# Reshaping a minibinder against a cupin barrel

The surface covered by the starting binder was a largely hydrophobic stretch of β-strands, bordered by loops. It belonged to a Cupin 2 conserved barrel domain-containing protein from unclassified Betaproteobacteria, and the binder was a helical protein of 87 residues.

Target sequence: MNAADGWSITDFRIPIGRHNGSPTALFWAKFMPGAVHKKHRHENCEEIYYVIRGHVHYIPKGVEHFLYNLSKTEPLKAIGIYIGSGSVEKTGYVYMGDVTEADIKARTV

Starting binder: SRIEELVALVLRLLREMESGGGRDGRETVLRELARLLEEMSDEDAIRLIILFVAYRSAGHFNPEKREEVKRDTREMMRDMFPDDRRQ

Predicted structure:
Amino acid sequence: MNAADGWSITDFRIPIGRHNGSPTALFWAKFMPGAVHKKHRHENCEEIYYVIRGHVHYIPKGVEHFLYNLSKTEPLKAIGIYIGSGSVEKTGYVYMGDVTEADIKARTV
Amino acid sequence: SRIEELVALVLRLLREMESGGGRDGRETVLRELARLLEEMSDEDAIRLIILFVAYRSAGHFNPEKREEVKRDTREMMRDMFPDDRRQ
């Protein structure tokens, strides 16, 4: 995954996933200030992720979402699950486009 | 442990929803899990998430691999959150 797929996560790791035989992924993501994972959806799995300020997001299958660290100074760290997909490619990933100011103002995810 | 019992309950409910074919039931269970995670301490929520994935995936690992993966995952996550002493 790269910038053309809306991928601009600073550090992304999958401790449990397809590489060790698991059909479900545990991921860890770090977003340095200004880092973004642009709008996308997953056709093949649900997602739950926990942002280290005690914020939890449940993303149903097929629902558009994004994650954008708007902080000027603080990294954003998240841990999460692709429920039933062991890799990003297996999630049925669909890139949806740039994050807009309207998206930021309306965000509930 | 209490967290392990909760994980086992959630996984059992998900298996039942998958057998019954109810999309609404599955979403209900997962939304409730997310709600519970929001009410937990950061330490407990992270532990629950790790155990959820490890237990859901356990049938795909031989016993030796299972323990190795669980340990390595916990150590990696602990290193990621250096202000959190132990879980």

Structures and outcomes alike were computed, so every verdict on binding is a prediction from a modeled interface. Residues belong to the binder unless marked as the target's.

## Variant 1: R26→K, L30→I, A45→K, A54→V

Together, these replacements were predicted to diminish binding sharply, and no reliable pose emerged. In helix 2, R26 had formed a salt bridge with target E46, while L30 nestled among target E46, I48, Y58 and I83. A45→K also put a long, charged side chain where a methyl group had met target Y50. The starting design remained the running best.

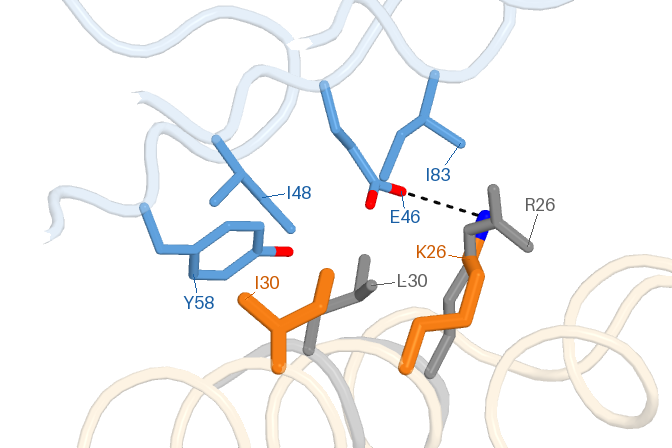
L30→I and R26→K by target E46, I48, Y58 and I83, with old side chains gray, new ones orange and target residues blue. Here and below, any dashes link polar atoms that lie close in one sampled model; only those that persist from model to model count as bonds in the text.

## Variant 2: A34→E, D42→E, H60→I, F81→R

This set was predicted to diminish binding greatly, leaving the placement uncertain. D42, in helix 3, had hydrogen-bonded to target Y50, and H60 had rested on target P23. F81→R offered a charge to target I52, probably a poor substitute for an aromatic ring.

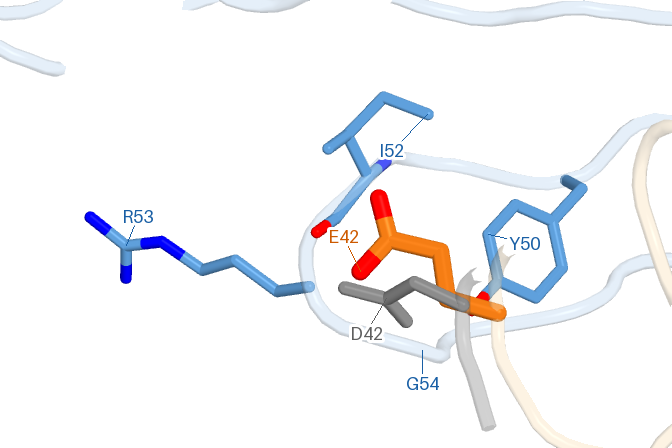
D42→E, laid onto the earlier pose, near target Y50 and I52.

## Variant 3: L30→M, D42→E, M76→L, M80→R

Predicted binding diminished steeply, and the binder shifted. M30 kept leucine's hydrophobic partners but lost target E46, while E42 left target Y50 for I52. In helix 4, the methionines had touched target P15, W28 and K77; neither successor held a steady contact.

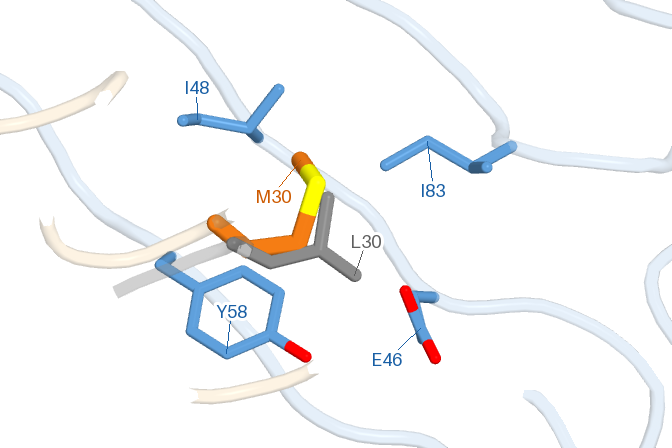
L30→M beside target E46, I48, Y58 and I83.

## Variant 4: L30→K, E38→R, F52→I

The trio was predicted to diminish binding severely and gave no dependable pose. Lysine brought charge to L30's mostly greasy niche, a plausible cost. E38 had lain against target V56 and F52 against target I81, so those replacements could also have contributed.

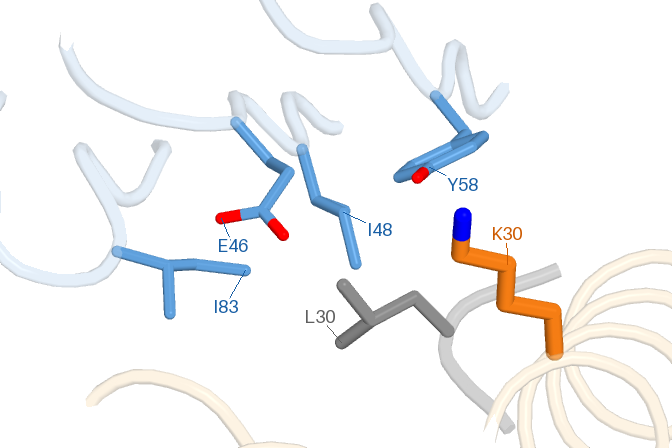
L30→K, laid onto the earlier pose, among target E46, I48, Y58 and I83.

## Variant 5: E38→V, I46→L, I49→E, M76→L

Here the prediction was greatly diminished binding. The binder adopted a different pose, in which none of the new residues touched the target steadily. I46 and I49, in helix 3, had both leaned on target I79, and a carboxylate at 49 probably suited that nonpolar floor badly.

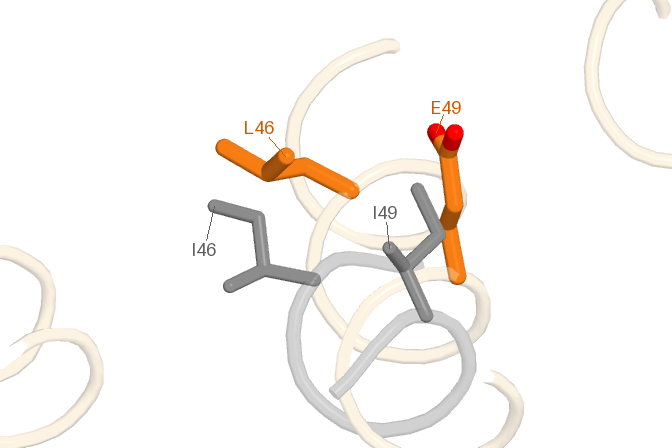
I49→E and I46→L, with the old binder laid onto the new pose and no target residue close enough to draw.

## Variant 6: A34→Y, I50→K, S57→I

These changes were predicted to diminish binding heavily, and the model found no convincing arrangement. Isoleucine could not reproduce S57's hydrogen bond to target S22. Lysine added charge where I50 had met target I79, and tyrosine added bulk near target V56 and Y58.

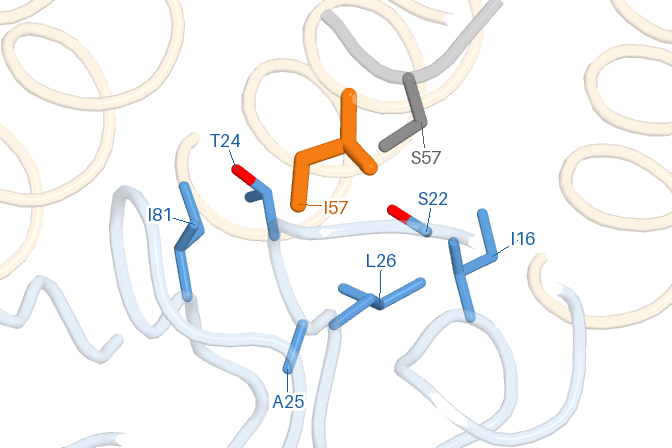
S57→I, laid onto the earlier pose, near target I16, S22 and T24.

## Variant 7: S41→I, H60→I, F61→L, M80→S

A large drop in binding was predicted, with the pose unresolved. H60 and F61 had covered the target loop carrying N20, S22 and P23, and M80 had lain on target W28. Smaller side chains may have left both patches poorly covered.

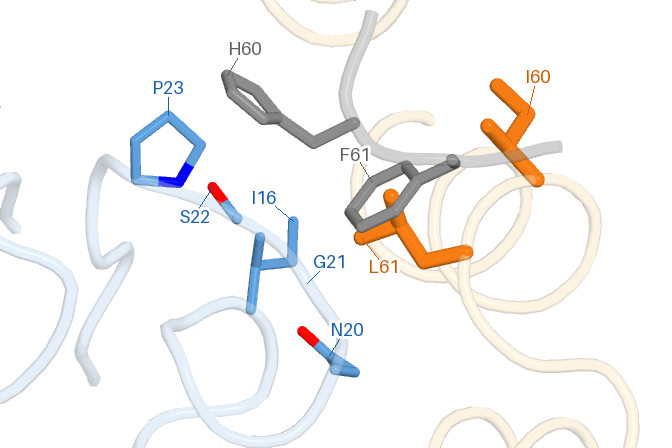
F61→L and H60→I beside target N20, S22 and P23.

## Variant 8: L30→R, L37→F, I49→K

Binding was predicted to diminish drastically, and no pose could be trusted. L37 had touched target V56, and I49 target Y50, I79 and I81. Burying charges at both 30 and 49 would probably be costly, since each would have to shed water.

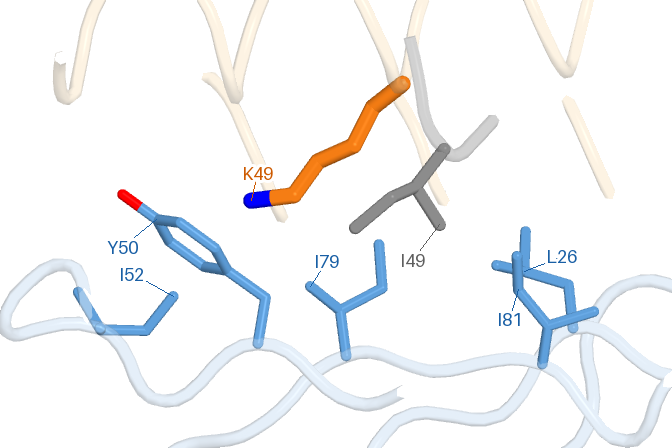
I49→K, laid onto the earlier pose, near target Y50, I79 and I81.

## Variant 9: E27→L, A34→R, D42→K

This combination was predicted to diminish binding substantially, without a credible pose. E27 had leaned on target Y58, which A34 only grazed. Long, positive side chains at 34 and 42 may have crowded the target's strands.

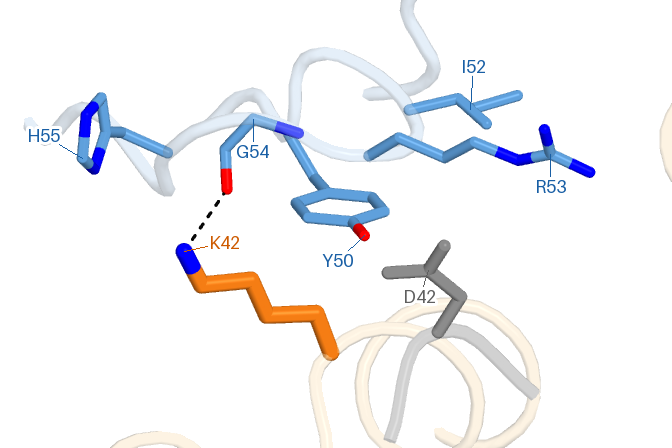
D42→K near target Y50, I52 and G54.

## Variant 10: R31→F, L33→I, R56→I, P82→S

The model predicted much diminished binding and could not place the binder reliably. R31 had met target Y58, and L33 target I48. Isoleucine at 56 lacked the polar group with which arginine had hydrogen-bonded to target T24, though that loss was never isolated.

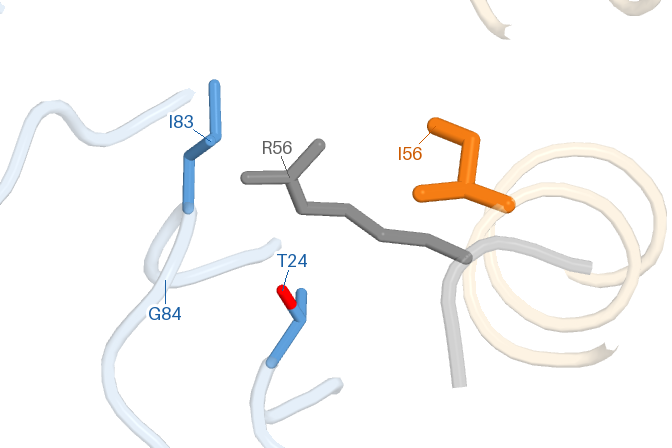
R56→I near target T24 and I83.

## Variant 11: R26→G, I49→V, F52→L, F81→A

These smaller side chains were predicted to diminish binding strongly, and the pose became uncertain. Glycine removed the charge that paired with target E46. The others trimmed residues that had covered target I52, I79 and I81, suggesting that hydrophobicity needed sufficient reach.

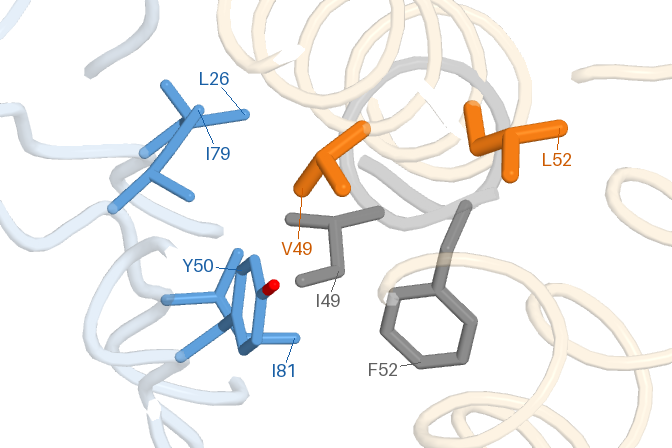
I49→V and F52→L near target Y50, I79 and I81.

## Variant 12: D42→P, S57→H, D72→N

Together, these replacements were predicted to boost binding, and the variant became the running best. P42 lost the hydrogen bond to target Y50 but still rested against it; proline often suits the beginning of a helix. H57 traded serine's bond to target S22 for one to T24, and also touched target P23.

In helix 4, D72 had made no steady contact, whereas N72 hydrogen-bonded to the backbone of target P15, plausibly because an amide can donate where a carboxylate cannot. Elsewhere, E38 gained hydrogen bonds to target H55 and V56, while I49 lost target Y50 and I81. No replacement could be credited alone.

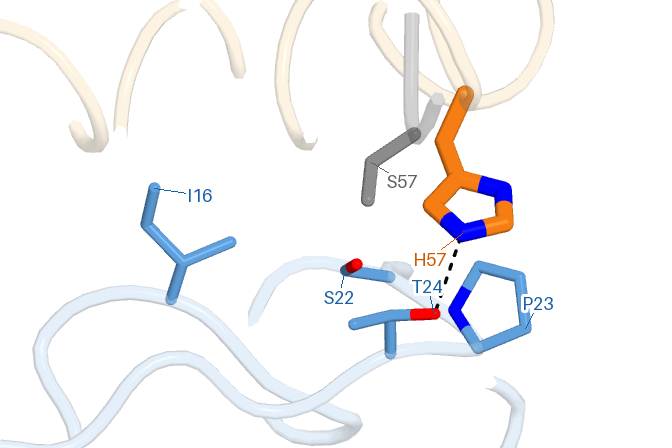
S57→H beside target S22, P23 and T24.

## Variant 13: G20→A, D24→R, I46→A, I49→M

Added to variant 12, this set was predicted to boost binding further and was carried forward as the running best. I49 had been touching target L26 and I79; M49 spanned target I48, I79, G80 and I81. A46 merely brushed target I79, giving up isoleucine's contacts with target Y50 and I52.

Perhaps the smaller neighbor let flexible methionine settle across the strands. Positions 20 and 24 had no steady target contact before or after, so contacts could not explain any contribution from them.

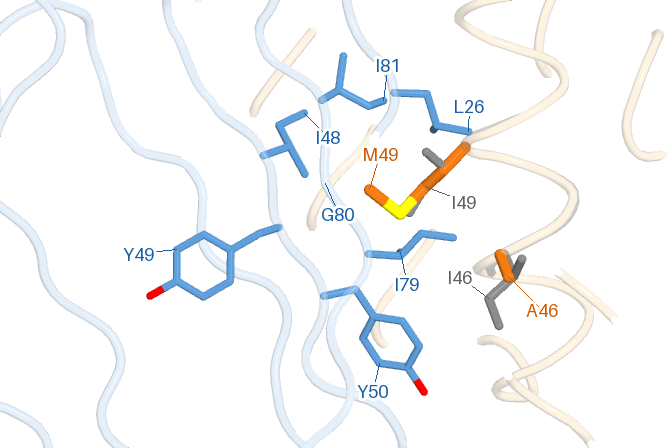
I49→M and I46→A by target I48, I79, G80 and I81.

## Variant 14: R26→E, M49→F, I50→D

Against variant 13, binding was predicted to diminish sharply, with no trustworthy pose. Glutamate at 26 would likely repel target E46, and aspartate brought charge where I50 now met target L26. A rigid ring may also have fitted methionine's site poorly.

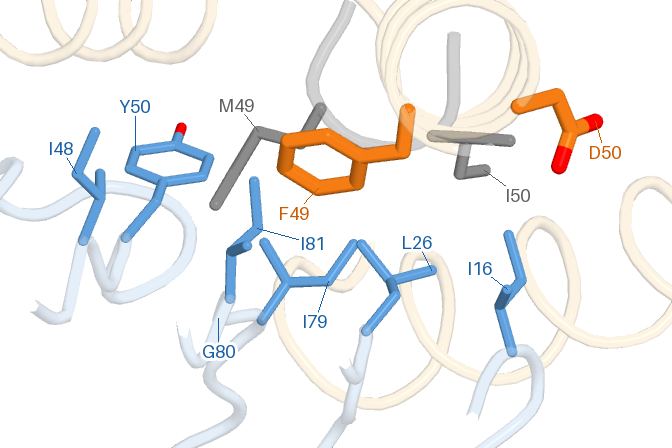
M49→F and I50→D, laid onto the earlier pose, near target L26, I48, I79 and I81.

## Variant 15: R23→M, L30→F, L33→Q, M49→Q

These replacements were predicted to diminish binding greatly, leaving the complex ill-defined. L30, L33 and M49 had all converged on target I48. Glutamine resembles methionine in length, but polar amides probably found few partners there, and phenylalanine may have overfilled leucine's niche.

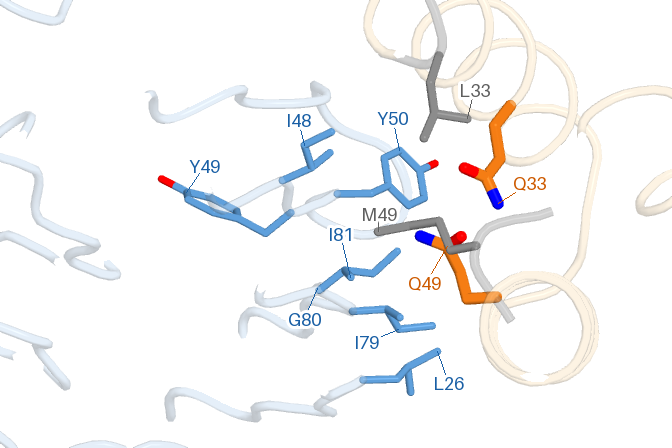
M49→Q and L33→Q near target I48, I79 and I81.

## Variant 16: R26→Y, E27→Y, N72→I

Predicted binding diminished steeply, although each position still touched the target. Y26 exchanged the salt bridge to target E46 for a hydrogen bond, Y27 stayed on target Y58, and I72 met target P15 without the backbone bond. L30 lost target I48 and I83, and R31 lost target Y58, suggesting that helix 2 sat less snugly.

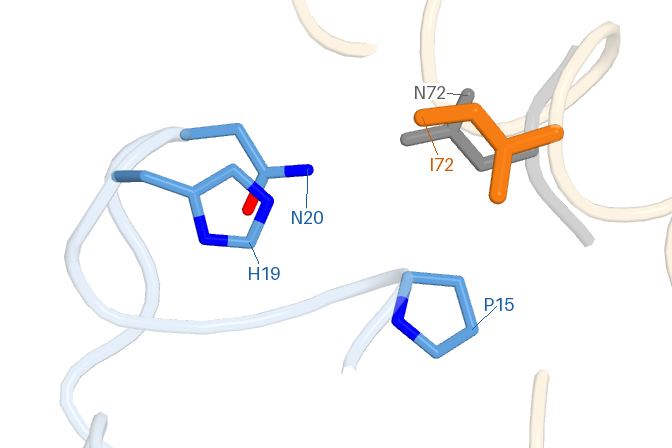
N72→I near target P15, H19 and N20.

## What this target wanted

Variant 13 was the overall best, with a confidently modeled interface and predicted binding far above the start. It carried G20→A, D24→R, D42→P, I46→A, I49→M, S57→H and D72→N.

Final binder: SRIEELVALVLRLLREMESAGGRRGRETVLRELARLLEEMSPEDAARLMILFVAYRHAGHFNPEKREEVKRNTREMMRDMFPDDRRQ

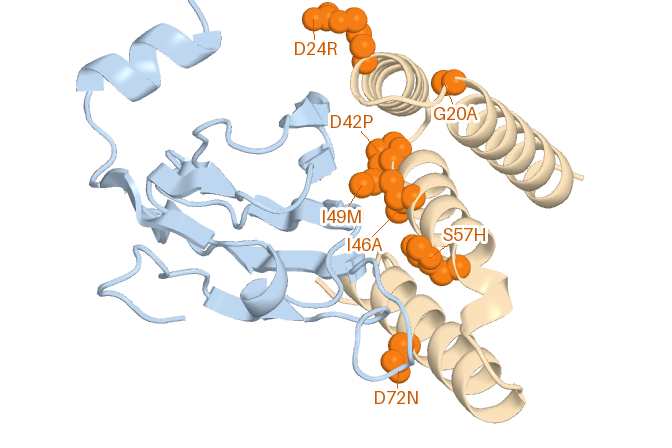
The whole final complex, target pale blue and binder pale orange, with side chains that differ from the start as orange spheres.

Because replacements always came in groups, these preferences remain inferences. The predictions favored a nonpolar center: L30 and L33 on target I48, methionine at 49 across target I79 and I81 with alanine at 46, and I50 and V53 on target L26. M76 and M80 covered target W28, while F61 and F81 supplied rings against target I16 and I52.

Around that center, they favored arginine at 26 for target E46, proline at 42 against target Y50, and hydrogen-bonding side chains at 38, 57 and 72 for target V56, T24 and P15. They disfavored combinations that put charged or polar groups in the center, reshaped L30, enlarged A34 or gave up the salt bridge.